The target is a bacterial cupin type-2 domain-containing protein.

Target sequence: MNILHKEEGTKVELAEECTVLEYHLNDKDINVAVADINGRYPLEGRIVNEVCKEIGYIIEGEGIIVIEDQEIKLKKGSAVLINSGERYYWEGKMKMLISCTPEWYPEQHRDVE

Starting minibinder sequence: LRFIREWLRESGRLTSEIRAIVSFLSYYYGKLQSGLVPASEIIAYVDDFLEEYEDPFIREMLEKLKAFFEAQQ

Predicted structure:
């Protein structure tokens, strides 16, 4: 069992419009973070996880996800599953829980068209 | 890493490759600030990028980042 309180999280600015509080729970198979989106992330194009599956759960705020050929409105309580290889972007003013399996690492993450 | 994002904004050269490099290094910089990785590890990542990229603009960015991380040791 591993536990971290919010104060023990690692603040990471992935971009000006996307700040993440990462919880380093020391597990290779799953991780969790809280992302603050303020605008469009990424600023241009899309992002993709080549390995990880990602769940986003909207804690507060609202916006959209554009994933492959779909634009989906998101609100408090929305959950989205993003499979590896799917190309997406977020847009809005949202706070969300992000969980990935396996543990997210930047080497499997890419910016694409 | 606000200094490099400002430098990039002034240049107008914020491509997807550059964003990916900056995001990668920003992630590990967050770990450095939290005491989870040493600066030497991040410098090694910058050196790996310098081996990969030949574009003079990208190399200039990486040298600026390398100098920044070297100052953190």
């Amino acid at each position: 069992m591993n536990i971290l309180h919010k104060e023990e999280g690692t603040k990471v600015e992935l971009a000006e419009e996307c700040t993440v509080l990462e919880y380093h729970l020391n597990d290779k198979d799953i991780n969790v973070a809280v992302a603050d989106i303020n605008g469009r992330y990424p600023l241009e194009g899309r992002i993709v996880n080549e390995v990880c599956k990602e769940i986003g759960y909207i804690i507060e705020g609202e916006g959209i996800i554009v994933i492959e050929d779909q634009e989906i409105k998101l609100k408090k309580g929305s959950a989205v599953l993003i499979n590896s290889g799917e190309r997406y972007y977020w847009e809005g003013k949202m706070k969300m829980l992000i969980s990935c399996t396996p543990e997210w690492y930047p080497e499997q993450h890419r910016d694409v068209e | 890493l606000r200094f490099i994002r400002e430098w990039l904004r002034e240049s107008g050269r914020l491509t997807s490759e550059i964003r990916a490099i900056v995001s990668f290094l920003s992630y590990y910089y967050g770990k450095l600030q939290s005491g989870l990785v040493p600066a030497s590890e991040i410098i090694a990542y910058v050196d790996d990028f310098l081996e990969e990229y030949e574009d003079p603009f990208i190399r200039e960015m990486l040298e600026k980042l390398k100098a920044f991380f070297e100052a953190q040791q």

All structures and binding changes described here are computational predictions, not experimental observations.

## Round 1: Y27K

Binder Y27, on helix 2, rested against target W104 and P106. Y27K was flagged as a possible affinity loss and was not kept. The variant could not be placed reliably on the target. A flexible, charged lysine was probably a poor substitute for an aromatic ring against these nonpolar residues.

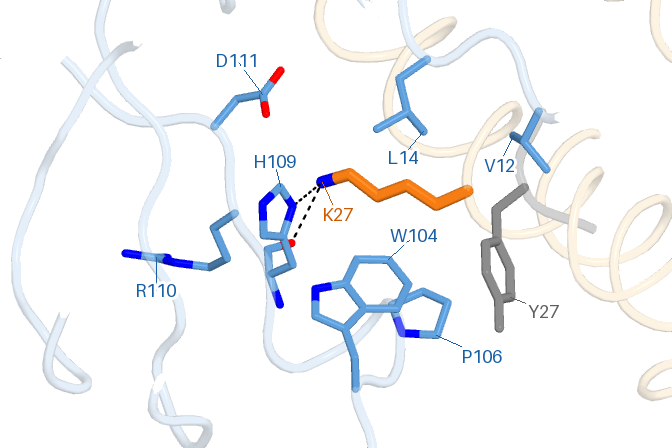
Y27K near target W104 and P106, with the old side chain gray, the new one orange and target residues blue. Here and below, any dashes link polar atoms that lie close in one sampled model; a bond that most other predictions lack is treated as absent in the text.

## Round 2: S16Y

Binder S16, on helix 2, only grazed target D111. Predicted affinity after S16Y stood about level with that of the parent sequence, which was retained. The tyrosine lay against target D111 and V112 and hydrogen-bonded to the V112 backbone. The site evidently had room for a large residue, but the added contacts brought no clear benefit.

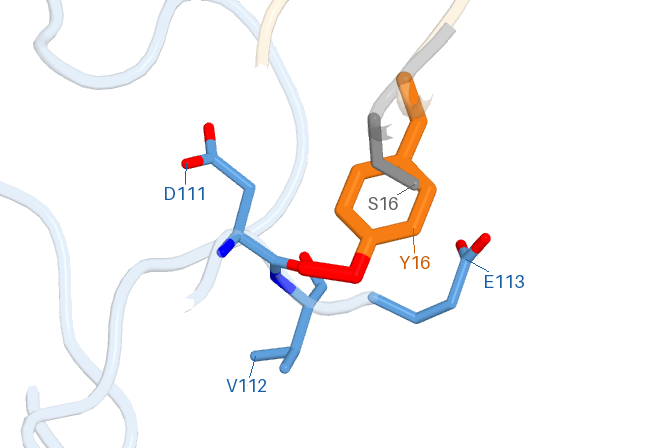
S16Y with target D111, V112 and E113.

## Round 3: L14S/F24I/L36G

Binder L14, in a loop, had no consistent target contact, while F24 on helix 2 met target P106 and E107, and loop residue L36 met target H24. With L14S/F24I/L36G, the binder was predicted to bind more loosely, and the changes were dropped. No dependable complex emerged. All three removed nonpolar bulk, but their effects could not be separated.

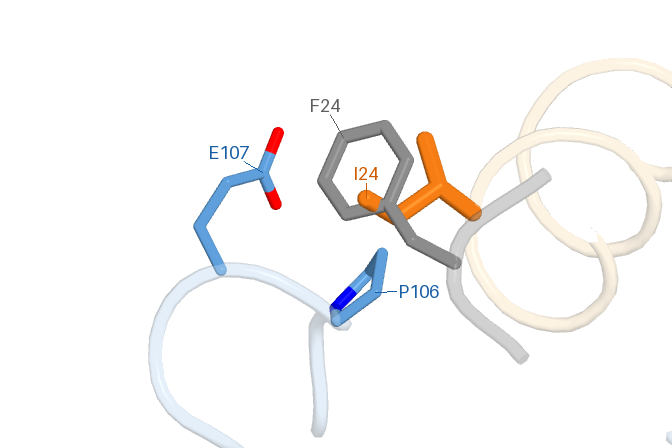
F24I with target P106 and E107.

## Round 4: R9E

Binder R9, on helix 1, formed a salt bridge with target E16. After R9E, predicted affinity was lower, and arginine was kept. The variant's placement was uncertain. Reversing the charge presumably turned attraction to target E16 into repulsion.

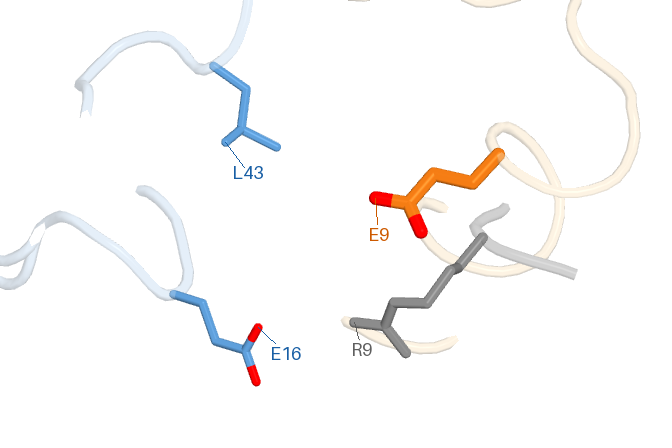
R9E with target E16 and L43.

## Round 5: R9D

R9D put a shorter acid in place of the same arginine that paired with target E16. It was a predicted setback for binding and was discarded. Again, no binding arrangement could be trusted. Both acids fared worse, suggesting that the charge mattered more than their length.

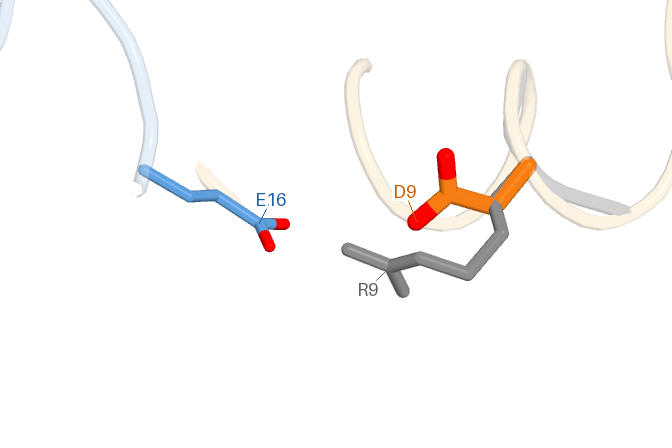
R9D, laid onto the earlier design's pose, with target E16.

## Round 6: Y27W

Y27W enlarged the binder ring that lay against target W104 and P106. Modelled binding was about as strong as in the parent sequence, so tyrosine stayed. Tryptophan kept those contacts and also reached target E22, H24 and E103, but binder S23 and S34 lost hydrogen bonds to the target L14 backbone and T10, respectively. Gains and losses may have cancelled. Taken with Y27K, this suggested a preference for an aromatic residue.

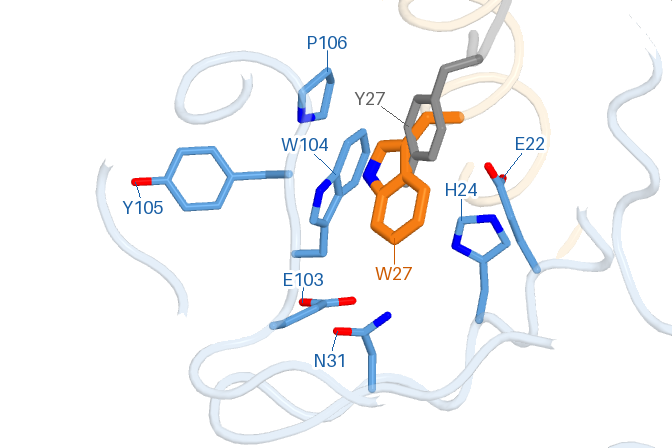
Y27W with target E22, H24, E103, W104 and P106.

## Round 7: A20G

Binder A20, on helix 2, made marginal contact with target D111. A20G was flagged as a possible affinity gain and became the parent sequence. Glycine made equally little contact, but binder S16 now met target V112 and hydrogen-bonded through its backbone to E113, and binder R5 gained a salt bridge with target E13. The hydrogen bonds from binder S23 and S34 were lost. Glycine usually destabilizes helices, but removing the methyl group may have let this one settle better against the target.

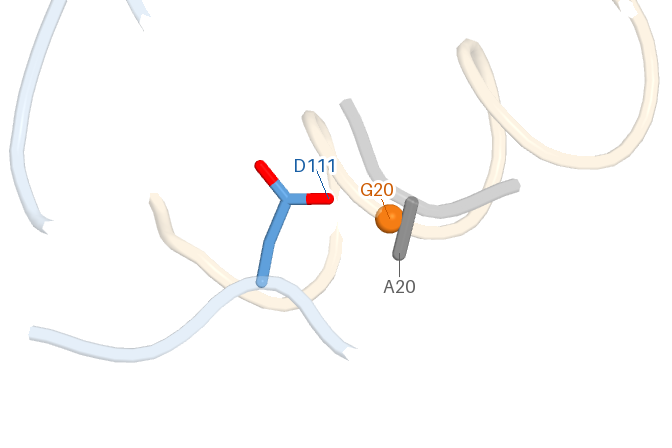
A20G with target D111.

## Round 8: S23E

Binder S23, on helix 2, lightly brushed target L14, Y41, H109 and D111. Predicted affinity after S23E stood above that of the parent sequence, and the change was carried forward. Glutamate nestled against target L14, Y41 and H109 and hydrogen-bonded to the latter two. Its longer reach probably secured polar partners that serine could not, outweighing the nearby negative charge of target D111.

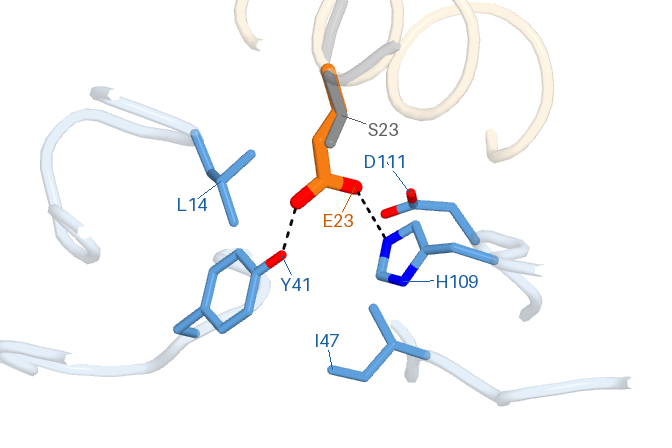
S23E with target L14, Y41, H109 and D111.

## Round 9: R5V/E23R/Y28M

Binder R5, on helix 1, engaged both the backbone and the charge of target E13. Binder E23 hydrogen-bonded to target Y41 and H109, and Y28 lay on target P106. With R5V/E23R/Y28M, the binder was expected to bind more loosely, and the set was rejected. V5 and M28 made no lasting target contact. R23 gained a salt bridge to target D111 and a hydrogen bond to the H109 backbone, but lost the bond to Y41. The new charge pairing apparently did not offset the combined losses.

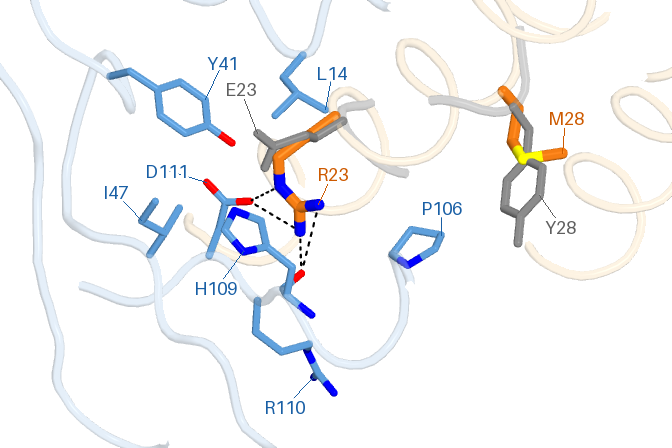
E23R and Y28M with target L14, Y41, P106, H109 and D111.

## Round 10: S16A

Binder S16 now sat against target D111 and V112. After S16A, predicted affinity was essentially the same, and serine was retained. Alanine touched target V112 and E113 and hydrogen-bonded to E113 through its own backbone, an interaction that needs no side-chain hydroxyl.

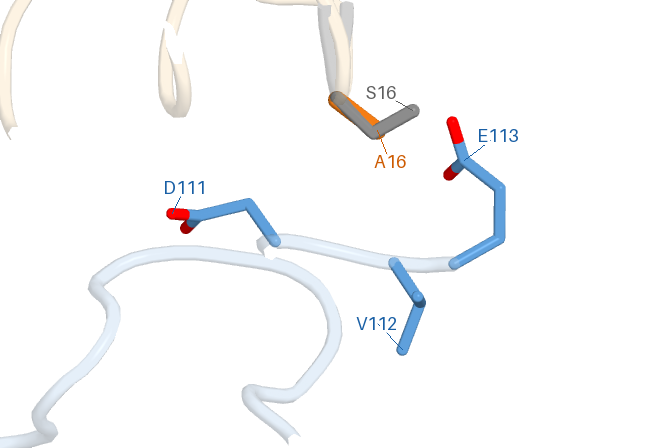
S16A with target D111, V112 and E113.

## Round 11: R5Q/L14T/E23I

Binder R5 paired with target E13, binder L14 skimmed target E44, and binder E23 bonded to target Y41 and H109. R5Q/L14T/E23I was a large predicted setback for binding and was not adopted. Q5 kept the hydrogen bond to the target E13 backbone but not the salt bridge, T14 made no regular contact, and I23 touched only target L14. Binder R19 also lost its hydrogen bond to the target E44 backbone. Losing polar anchors on both helices was a plausible cause, though no single change could be blamed.

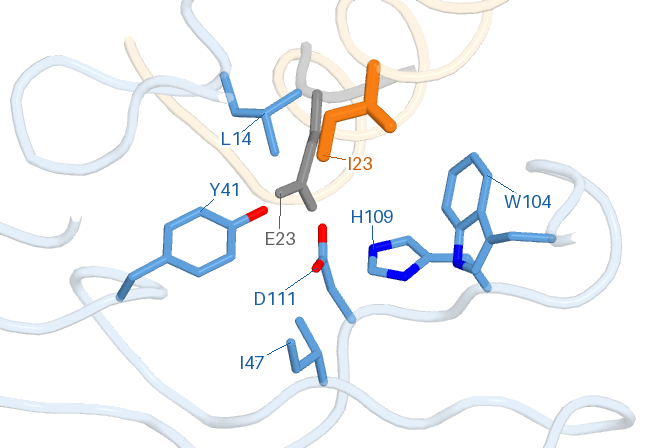
E23I with target L14, Y41, H109 and D111.

## Round 12: R5F/E23P/L36F

R5F/E23P/L36F replaced the binder's partners for target E13 (R5), for Y41 and H109 (E23), and for T10 and H24 (L36). Modelled binding was far weaker than in the parent sequence, which stayed in place. The variant had no credible docked position. Neither F5 nor P23 could supply the former side-chain polar bonds, and proline may also have distorted helix 2, but the individual effects remained unresolved.

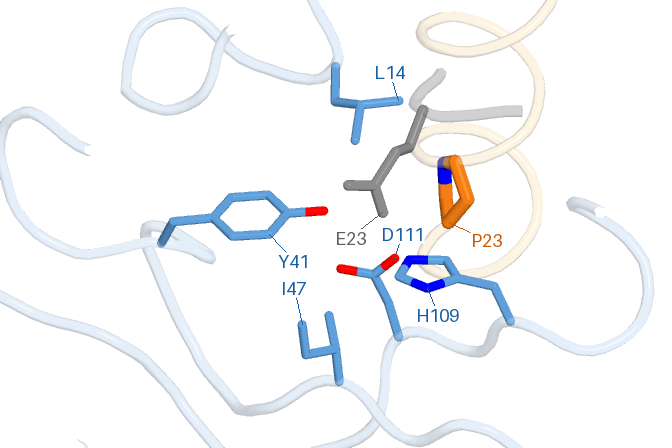
E23P, laid onto the earlier design's pose, with target L14, Y41, H109 and D111.

## Round 13: L14V/Y28W/K31Q

Binder L14 scarcely reached target E44, Y28 lay on target P106, and K31, on helix 2, only brushed target E22 and H24. L14V/Y28W/K31Q was flagged as a possible affinity gain, and all three changes entered the parent sequence. V14 had no persistent target contact, W28 still covered target P106, and Q31 hydrogen-bonded to target E22 and H24. The glutamine amide, which can both donate and accept hydrogen bonds, suited that pair, although its contribution was not isolated.

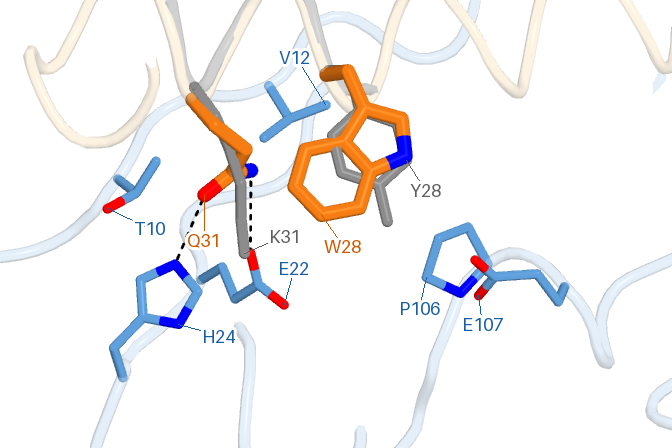
K31Q and Y28W with target E22, H24 and P106.

## Round 14: S16A

S16A was tried again, now that binder S16 touched target V112 and E113 and bonded to E113 through both backbone and side chain. Predicted affinity stood roughly level with that of the parent sequence, and serine remained. Alanine preserved the contacts without the hydrogen bonds, suggesting that those bonds added little.

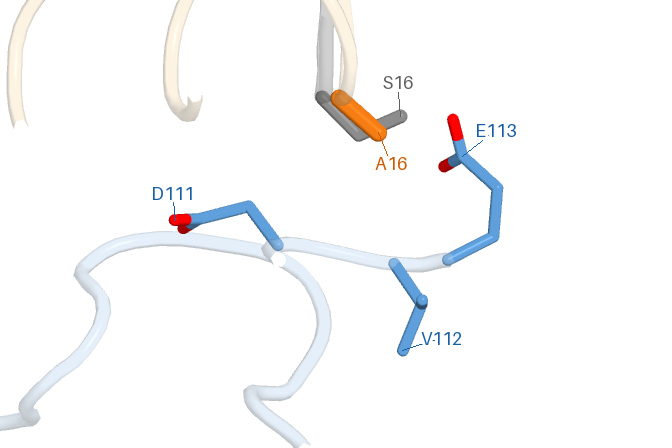
S16A with target D111, V112 and E113.

## Round 15: F24V

Binder F24 covered target P106 and E107. With F24V, the binder was predicted to bind more loosely, so phenylalanine was kept. Valine hardly reached target P106, and binder E23 and L36 lost packing against target H109 and T10, respectively. The smaller side chain probably left this patch underfilled, despite a new hydrogen bond from binder Y45 to target E107.

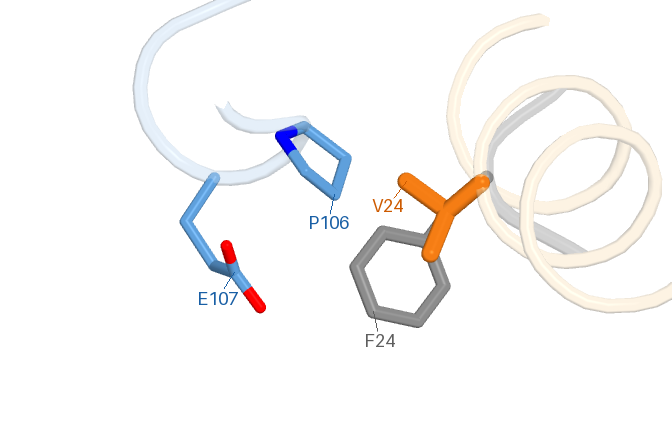
F24V with target P106 and E107.

## Round 16: F24H

F24H put a smaller, more polar ring in place of the binder phenylalanine on target P106 and E107. Predicted affinity was lower, and the change was dropped. Histidine kept both contacts, but binder S16 disengaged from target E113 and binder E23 from target L14. Together with F24V, this suggested that the site needed both size and nonpolar character.

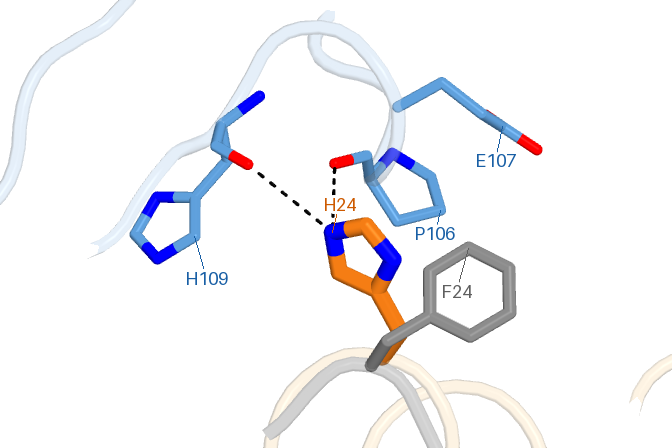
F24H with target P106, E107 and H109.

## Final design

The best design, from round 13, carried L14V/A20G/S23E/Y28W/K31Q. It was predicted to bind far better than the starting sequence, with a confidently modelled interface.

Final sequence: LRFIREWLRESGRVTSEIRGIVEFLSYWYGQLQSGLVPASEIIAYVDDFLEEYEDPFIREMLEKLKAFFEAQQ

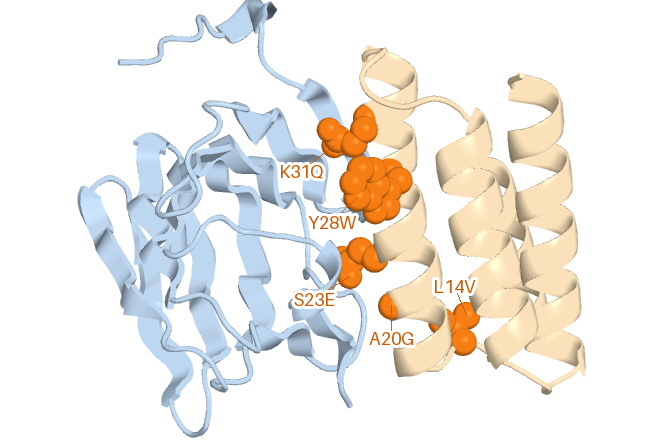
The final complex, with the target pale blue, the binder pale orange and side chains that differ from the start as orange spheres.

## What the predictions favor

The predictions favored aromatic residues on helix 2 around target W104 and P106: phenylalanine at binder position 24, tyrosine or tryptophan at 27, and tryptophan at 28, though that last change was never tested alone. Beside them, they favored glycine at 20, glutamate at 23 to hydrogen-bond with target Y41 and H109, and, less certainly, glutamine at 31 for target E22 and H24.

Binder arginines met the target's acidic residues: R9 paired with E16, R5 with E13, and R19 with E44 and D111. Only R9 was varied alone, and R19 was never changed. Binder position 16 tolerated serine, alanine or tyrosine.

The clearest things to avoid were acids at binder position 9, lysine at 27, and smaller or more polar residues at 24. Every variant that replaced R5 and E23 together was also predicted to bind worse, although each carried a third change.